# Reading a Binding Surface, One Swap at a Time

The surface to be covered belongs to the VRR-NUC domain-containing protein from Gutmannvirinae. Two target helices and a strand supply most of it, and loops fill in the rest. Greasy patches sit beside charged side chains of both signs, so a binder here needs nonpolar contact and well-placed charge. The binder is a 94-residue minibinder that meets this surface mainly through its helices 3 and 4.

No binding effect described here has been measured; the structures and the outcomes are all computed predictions.

Target sequence: MHTENQIENYLKKQFEKIGAIVLKFTSPGTSGVPDRIIILPTGETIYVEVKKKGGLVAPLQQYWIDKLRKQGADAFIVWSYEDVDKLLDII

Starting binder sequence: SLKRELLRRARELAKRFMEDPEAAEEFFAVFEEFRRRFEARGEMTRDVKKVFLYYDNLKRNYRYGKGVLSEEELAALRRNSTEALIERAERILA

Structure prediction before any mutation:
Amino acid sequence: MHTENQIENYLKKQFEKIGAIVLKFTSPGTSGVPDRIIILPTGETIYVEVKKKGGLVAPLQQYWIDKLRKQGADAFIVWSYEDVDKLLDII
Amino acid sequence: SLKRELLRRARELAKRFMEDPEAAEEFFAVFEEFRRRFEARGEMTRDVKKVFLYYDNLKRNYRYGKGVLSEEELAALRRNSTEALIERAERILA
């Protein structure tokens, strides 16, 4: 199956094909924020945590994903190329 | 509507699942039943698909966490992620 890096590269390639900006997301002094921030051509923002198949989302990572979702932001976890394709289907 | 019915059933079972891991399969079964119903009626709109992606994230994360996370960590996941799913589903589908 694909590595986490392969899935990250696929995510970047596919979203850039539709005109999105894909950046590594960091928050200095804050642990566990999602790996990537994606700005769509519409200006909408999506946060994405990337894992390899069967990869565990750590409790702190899940905490931030839930917190972002409760704030009204779009935050997703992908474990495969298929998950990336499904995410592309809903934007 | 299917959206309203899903929200009603999911809300009821979410309360049980947040407090009792034994309710997990009943909670998941509601979403799987409605996925089939939305598909059968051609009603898998963009908003409905988004709700199911959030649900799929929760289900996989919970199942991947079993046997790895502590019981306290699993309980926190059940409560927090289920609450987040229901809140988002209500806002998306309302």

In the starting model, binder helix 3 runs past the target's F76, L87 and I90, with K49 and K50 pairing with the acids D89 and D74. Binder helix 4 lies near the target's D66, R69 and K70. Each step below tests swaps on the working design, which changes only when a step is predicted to improve it.

## Step 1: E83D

Q: Binder E83, on helix 4, lies against the target's K70 and forms a salt bridge with it. What happens if the acid stays but its side chain gets shorter?

A: The swap is predicted to bind about as well as before, so the working design keeps E83. D83 still pairs with K70 but loses the packing against it. Probably the retained negative charge is enough to offset the lost reach.

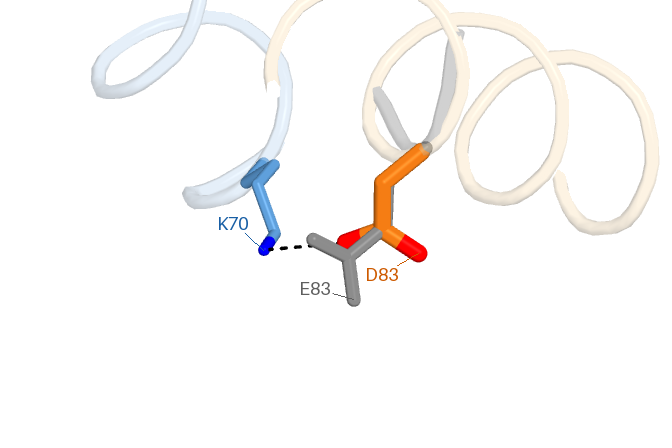
Close-up of E83D beside the target's K70, with the old side chain gray, the new one orange and the target residue blue. The close-ups each come from a single predicted structure, whose polar contacts are dashed; the text counts only contacts that most of the models share.

## Step 2: L69H

Q: Binder L69, in the loop before helix 4, rests against the target's L56 and P59. Can a more polar ring take its place?

A: Predicted binding hardly moves, and L69 stays. H69 touches the same two target residues. A likely reason is that histidine's ring, though more polar, still offers a flat face for nonpolar neighbors.

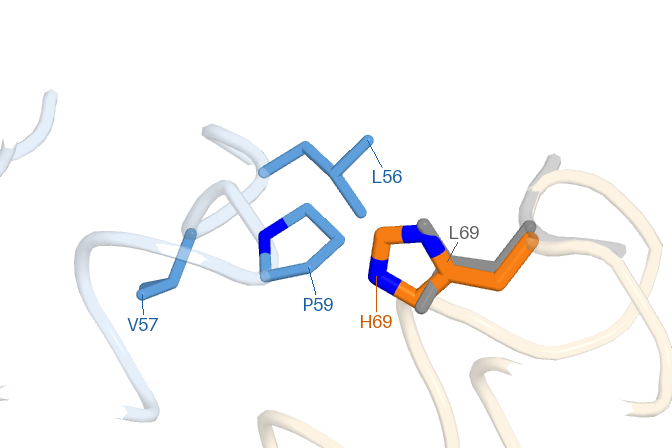
Close-up of L69H with the target's L56, V57 and P59.

## Step 3: K49M + Y64F

Q: Both swaps are on binder helix 3. K49 pairs with the target's D89 and lies on I90, while Y64 touches G54 and W79. What follows when one loses its charge and the other its hydroxyl?

A: The pair is predicted to weaken binding, and neither swap is kept. M49 still covers I90 but has no charge to offer D89. F64 now meets G54, G55 and L56 instead of W79, and binder R46 gains a hydrogen bond to the backbone of I90. The lost charge pairing is a plausible cost, but the step cannot divide the blame.

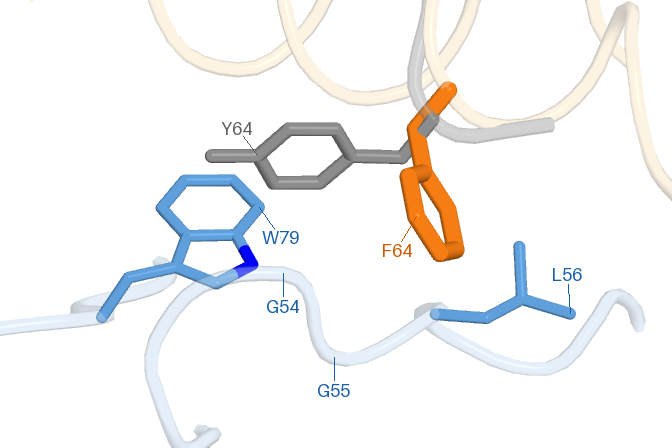
Close-up of Y64F with the target's G54, G55, L56 and W79.

## Step 4: A23G + G65A

Q: Binder A23, on helix 2, has no steady contact with the target, and G65, on helix 3, only grazes L56. Can swaps at such quiet positions matter?

A: Together they are predicted to strengthen binding, and both are carried forward. The contacts don't explain it: G23 still touches nothing steadily, A65 still only grazes L56, and binder E73 even loses its contact with P59. Alanine generally suits a helix better than glycine, so A65 may steady helix 3, but neither swap was tested alone.

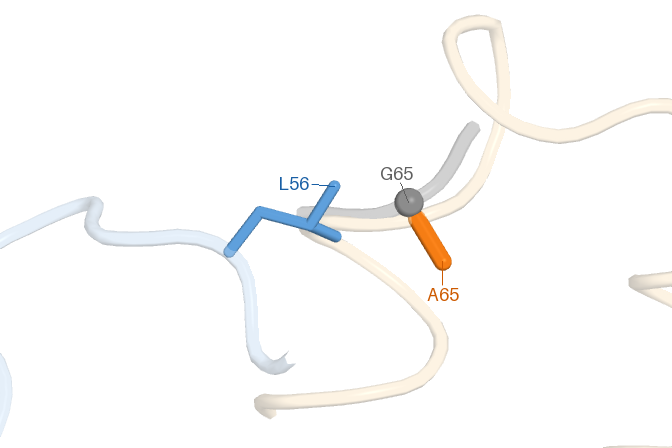
Close-up of G65A near the target's L56.

## Step 5: K49I + E83I

Q: Binder K49 pairs with the target's D89 and touches I90; binder E83 pairs with K70. What if both charged residues become isoleucine?

A: This pair is predicted to bind more weakly, and the working design is unchanged. I49 keeps I90 and I83 keeps K70, but both salt bridges are gone. Binder R46 shifts too, pairing with the target's E44 and bonding to the backbone of I90 rather than I91, while K50 adds contact with D74. Isoleucine cannot answer a charged partner, which may be the cost, though the two swaps remain entangled.

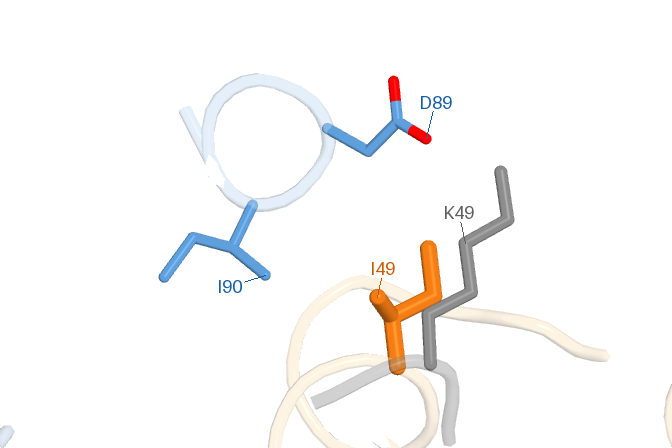
Close-up of K49I with the target's D89 and I90.

## Step 6: R60Y + S81R

Q: Binder R60, on helix 3, lies on the target's W79 and pairs with D83. Binder S81, on helix 4, hydrogen-bonds to D66 through both its side chain and its backbone. How do a tyrosine and an arginine fare there?

A: The model predicts a large loss, and both swaps are dropped. Y60 keeps W79 but not the D83 pairing; R81 rests on Q62 and gives up both bonds to D66. New salt bridges from binder R46 to E44 and binder D56 to K86 don't rescue the pair. Arginine is much bulkier than serine and may disturb the close fit near D66, but this step cannot isolate it.

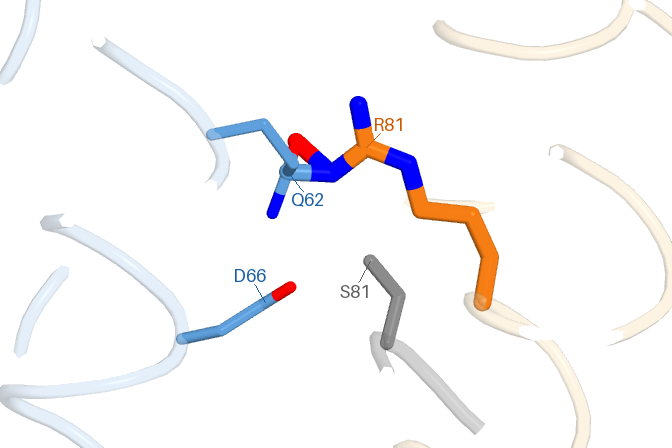
Close-up of S81R with the target's Q62 and D66.

## Step 7: N61Q

Q: Binder N61, on helix 3, touches the target's V57 and W79 and hydrogen-bonds to Q62. What does one more carbon in the same kind of side chain do?

A: It is predicted to bind more tightly, and Q61 joins the working design. Q61 lies against V57 and hydrogen-bonds to that residue's backbone, giving up W79 and Q62; binder R46 also loses its bond to the backbone of I91. The longer side chain probably reaches V57 more favorably.

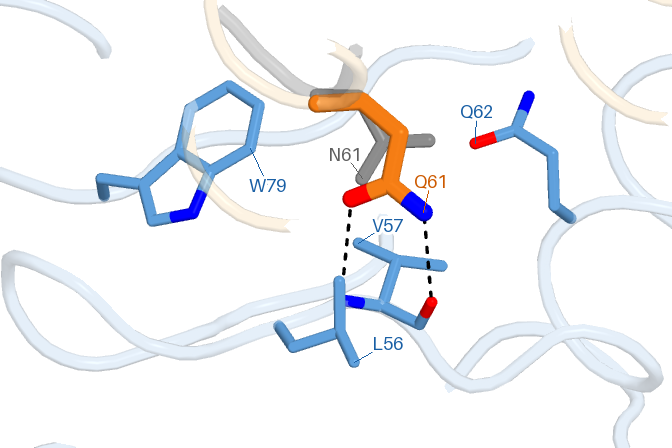
Close-up of N61Q with the target's L56, V57, Q62 and W79.

## Step 8: L53F + Q61M

Q: Binder L53, in the middle of helix 3's contact, covers the target's F76, K86, L87 and I90. Q61 touches V57 and bonds to its backbone. What if the first becomes aromatic and the second nonpolar?

A: The result is a predicted gain, and both swaps are carried forward. F53 covers the same four residues, M61 trades its hydrogen bond for contact with V57 and I77, and binder E73 touches P59 again. Larger nonpolar side chains plausibly suit this greasy ground, but the gain belongs to the pair.

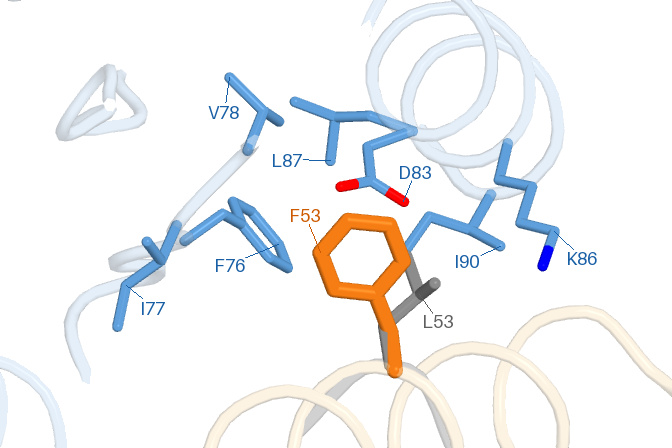
Close-up of L53F with the target's F76, I77, V78, D83, K86, L87 and I90.

## Step 9: E83M

Q: Binder E83 still pairs with the target's K70 and lies against it. What is lost if the charge is removed altogether?

A: Predicted binding is about the same, and E83 stays. M83 holds no steady contact with the target, while binder R88 gains a hydrogen bond to the backbone of R69. The K70 salt bridge may be worth little, perhaps because water can satisfy both charges when they are apart.

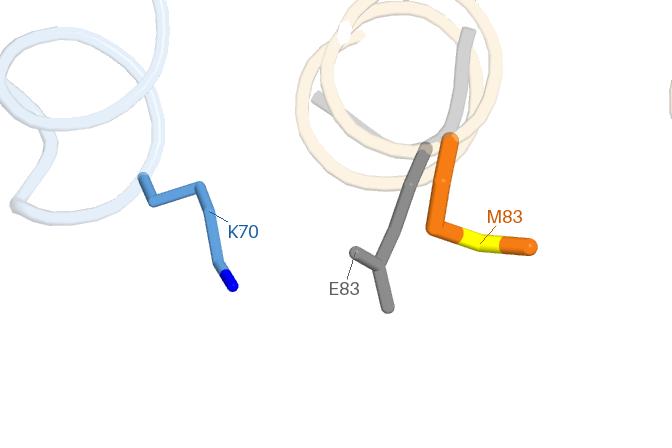
Close-up of E83M beside the target's K70.

## Step 10: R46D

Q: Binder R46, near the start of helix 3, hydrogen-bonds to the backbone of the target's I91. What if its charge is reversed?

A: No real change is predicted, so R46 remains. D46 loses that bond and merely brushes D89 and I90. A lone hydrogen bond at the target's chain end may contribute little.

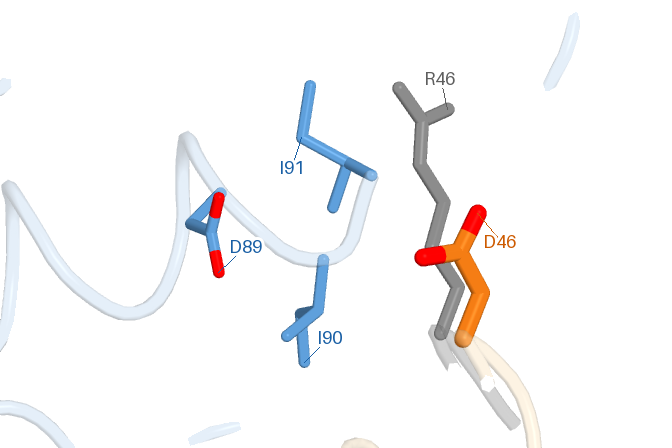
Close-up of R46D with the target's D89, I90 and I91.

## Step 11: Y54R + L77D

Q: Binder Y54, on helix 3, lies on the target's R69 and F76 and hydrogen-bonds to D74 and the backbone of A75. L77, on helix 4, touches Q62. Can both positions take a charge?

A: The pair is predicted to bind much more weakly, and both swaps are rejected. R54 still touches R69 and F76 but loses both hydrogen bonds; D77 barely meets P59 and Q62. Binder K50 also loses its D74 salt bridge and F76 contact, and S81's side chain its bond to D66. Repulsion between R54 and the target's R69 is a likely contributor, though L77D may share the blame.

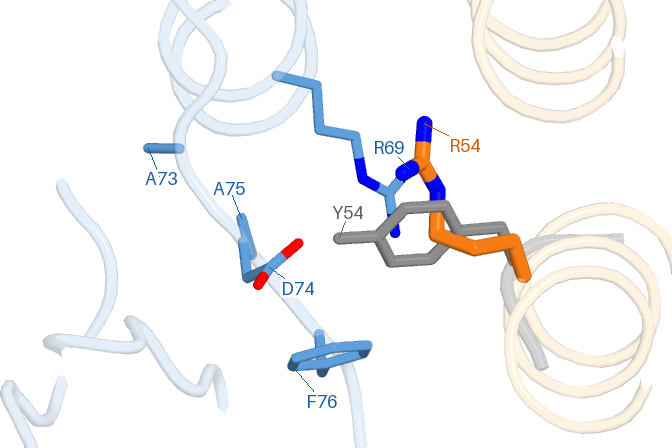
Close-up of Y54R with the target's R69, A73, D74, A75 and F76.

## Step 12: R60Y + N80R

Q: Binder R60 lies on the target's W79 and pairs with D83, while N80, on helix 4, only skims D66 and K70. What if the arginine leaves one position and another appears at the other?

A: Predicted binding stays level, and neither swap is adopted. Y60 keeps W79 without the D83 pairing. R80 forms a salt bridge with D66, hydrogen-bonds to Q62 and touches Y63. The new charge pairing may make up for the lost one.

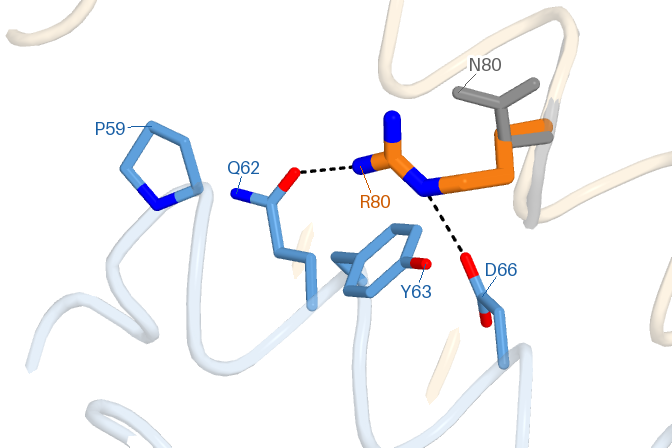
Close-up of N80R with the target's P59, Q62, Y63 and D66.

## Step 13: Y54N + R88H

Q: Binder Y54 rests on the target's R69 and F76, with hydrogen bonds to D74 and the backbone of A75. R88, on helix 4, touches R69 and G72, pairs with D74 and bonds to the backbone of G72. Can smaller polar residues do these jobs?

A: The swaps are predicted to bind about equally well, and the working design stands. N54 still touches R69 and F76 and hydrogen-bonds to R69. H88 keeps R69 and G72 and bonds to D74 and the backbone of A73. Binder K50 gains contact with D74 but loses I90. New polar contacts probably replace much of what the old ones gave.

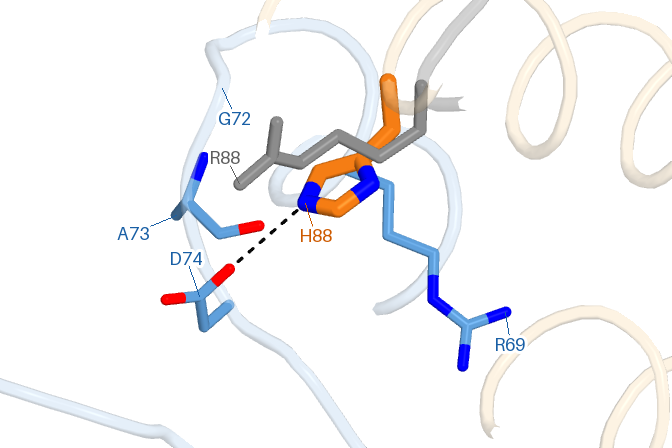
Close-up of R88H with the target's R69, G72, A73 and D74.

## Step 14: L77V + N80S

Q: On binder helix 4, L77 touches the target's Q62 and N80 just skims D66 and K70. What do two modest reductions in size do?

A: Almost nothing, by prediction, and both old residues stay. V77 touches P59 as well as Q62, and S80 hydrogen-bonds to D66. Binder S81 gains a bond to Q62, while R88 loses one to the backbone of G72. Each swap keeps its residue's general character, which may be why so little changes.

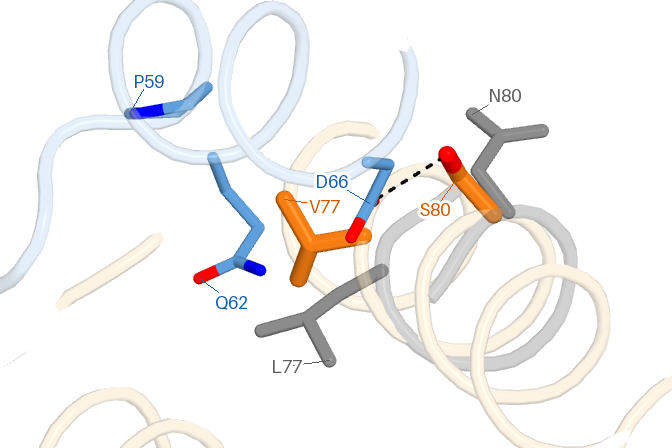
Close-up of L77V + N80S with the target's P59, Q62 and D66.

## Step 15: Y64W

Q: Binder Y64, late in helix 3, touches the target's G54 and W79. Would a larger aromatic ring system serve better?

A: It is predicted to bind worse, and Y64 stays. W64 touches the same two residues, K50 gains D74 and M61 gains L56, while E73 loses P59. These contacts don't clearly explain the loss; tryptophan's extra bulk may simply fit less well.

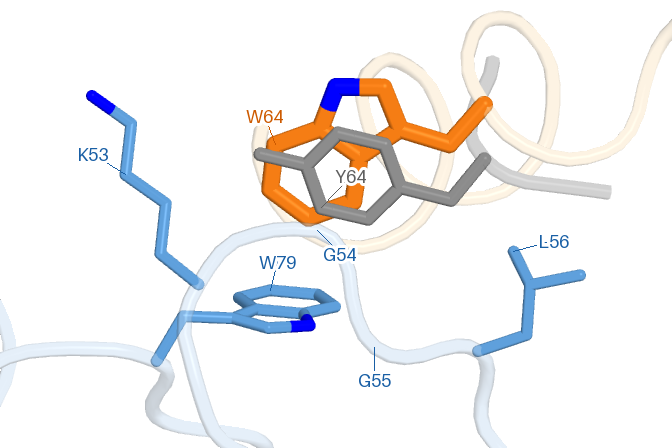
Close-up of Y64W with the target's K53, G54, G55, L56 and W79.

## Step 16: M61Q + R88A

Q: Binder M61 covers the target's V57 and I77. R88 pairs with D74, touches R69 and G72, and bonds to the backbone of G72. What if the first turns polar and the second is cut back to alanine?

A: Predicted binding is essentially unchanged, and neither swap is kept. Q61 meets V57 and its backbone, and A88 only grazes R69. Binder R91 picks up G72 and the backbone of R69, and Y64 the backbone of G54, while Y54's bond to D74, E73's contact with P59 and S81's backbone bond to D66 disappear. R91 may partly cover for the missing arginine.

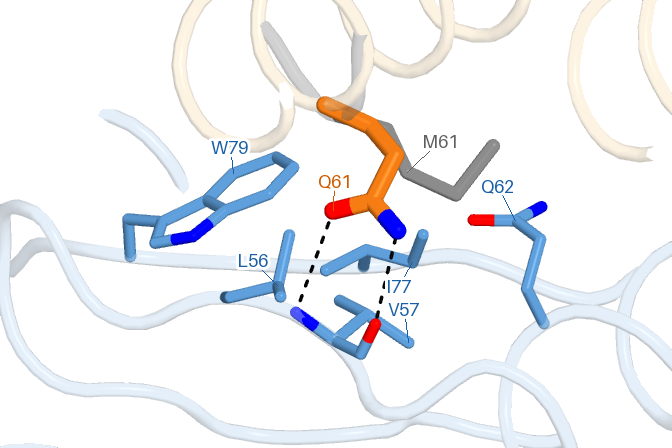
Close-up of M61Q with the target's L56, V57, Q62, I77 and W79.

## Step 17: F53L + Y54A

Q: Binder F53 covers the target's F76, K86, L87 and I90; its neighbor Y54 lies on R69 and F76 and bonds to D74 and the backbone of A75. What if both aromatic rings go?

A: Binding is predicted to weaken, and both rings stay. L53 loses only K86, but A54 hardly reaches R69 or F76 and has no hydrogen bonds. K50 gains D74, M61 gains L56 and S81 bonds to Q62; L69 and E73 lose P59, and S81 its backbone bond to D66. Lost side-chain size is a likely cause, shared in unknown parts.

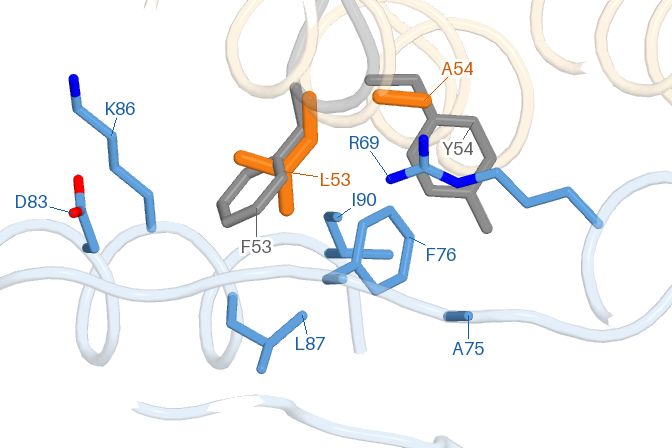
Close-up of F53L + Y54A with the target's R69, A75, F76, D83, K86, L87 and I90.

## Step 18: E73K

Q: Binder E73, on helix 4, lies against the target's P59. Does the sign of its charge matter?

A: Apparently not: predicted binding is about the same, and E73 stays. K73 also lies against P59. Proline carries no side-chain charge, so either sign may be tolerated beside it.

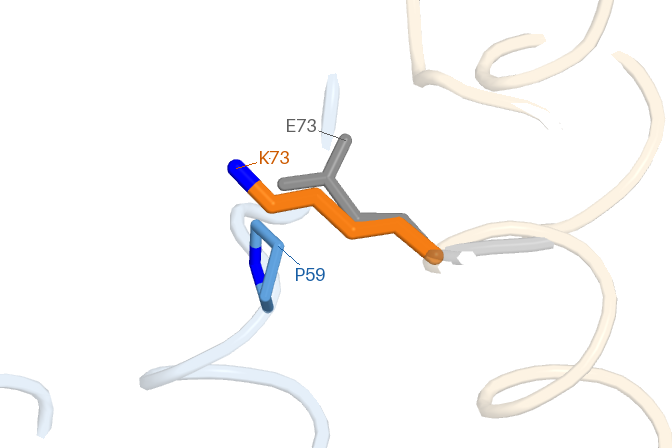
Close-up of E73K beside the target's P59.

## Step 19: Y54F + R88H

Q: Binder Y54 touches the target's R69 and F76 and bonds to D74 and the backbone of A75; R88 pairs with D74 and touches R69 and G72. What if the tyrosine keeps its ring but loses its hydroxyl, while R88 becomes histidine?

A: The pair is predicted to bind about as well, and the working design stands. F54 rests on R69, D74 and F76. H88 touches R69 and bonds to D74 and the backbone of A73, while K50 gains D74 and R91 gains G72. The retained ring may supply much of what position 54 needs.

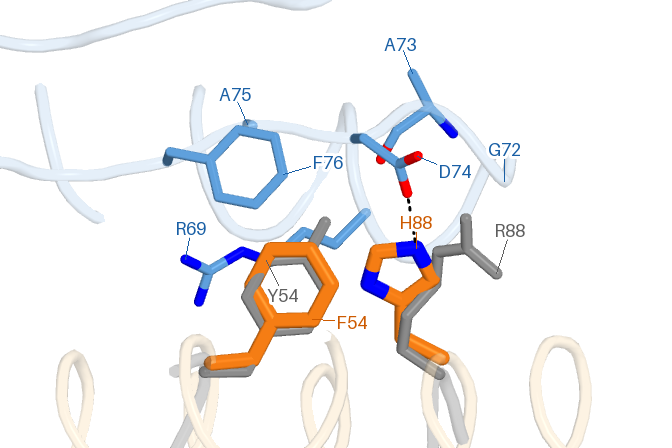
Close-up of Y54F + R88H with the target's R69, G72, A73, D74, A75 and F76.

## The design that comes out ahead

The overall best is the working design from step 8, carrying A23G, G65A, L53F and, at position 61, methionine in place of the original asparagine. It is predicted to bind far more tightly than the start.

Final binder sequence: SLKRELLRRARELAKRFMEDPEGAEEFFAVFEEFRRRFEARGEMTRDVKKVFFYYDNLKRMYRYAKGVLSEEELAALRRNSTEALIERAERILA

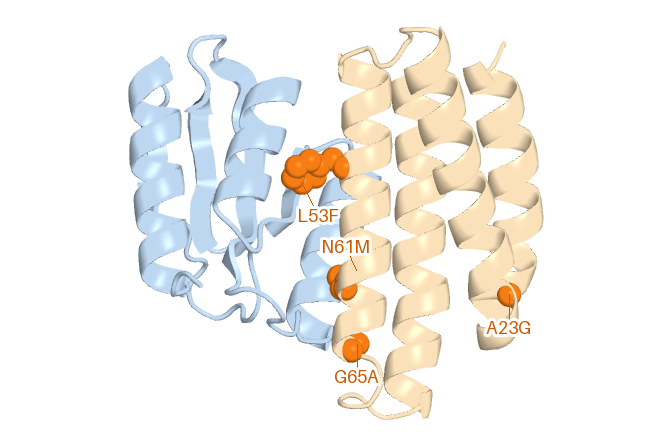
The whole final complex, with the target pale blue, the binder pale orange and the side chains that differ from the start shown as orange spheres.

## What this target wants from a binder

The predictions favor a binder whose helix 3 carries the heart of the interface. At position 53, a large nonpolar side chain suits the target's F76, L87 and I90; phenylalanine arrived in a winning pair, and leucine returned in a losing one. At 61, glutamine is predicted to beat asparagine beside V57, while the choice between glutamine and methionine stays open. At 64, tyrosine is the safest choice: tryptophan alone is predicted to weaken binding, and phenylalanine appeared only in a weaker pair.

Position 49 seems to want lysine, opposite D89. Both nonpolar replacements came in weaker pairs, so the case is suggestive rather than settled. Position 54 tolerates phenylalanine or asparagine alongside R88H, but arginine near R69 and a cut to alanine both belong to losing pairs. The gain that came with A23G and G65A is a reminder that positions with little target contact can matter too.

Helix 4 looks more forgiving. Positions 73 and 83 accept single swaps with little predicted change, as do 69 in the loop and 46 on helix 3, and 88 tolerates smaller residues in the pairs tested. The cautions are a bulky arginine at 81, near D66, and an acid at 77; each appeared in a pair with a large predicted loss. R60Y shared the first of those losses but was neutral beside N80R, which shifts suspicion toward S81R without proving it.

So the predictions favor filling the greasy ground around F76, L87 and I90, keeping a positive charge opposite D89, and avoiding like charges near R69.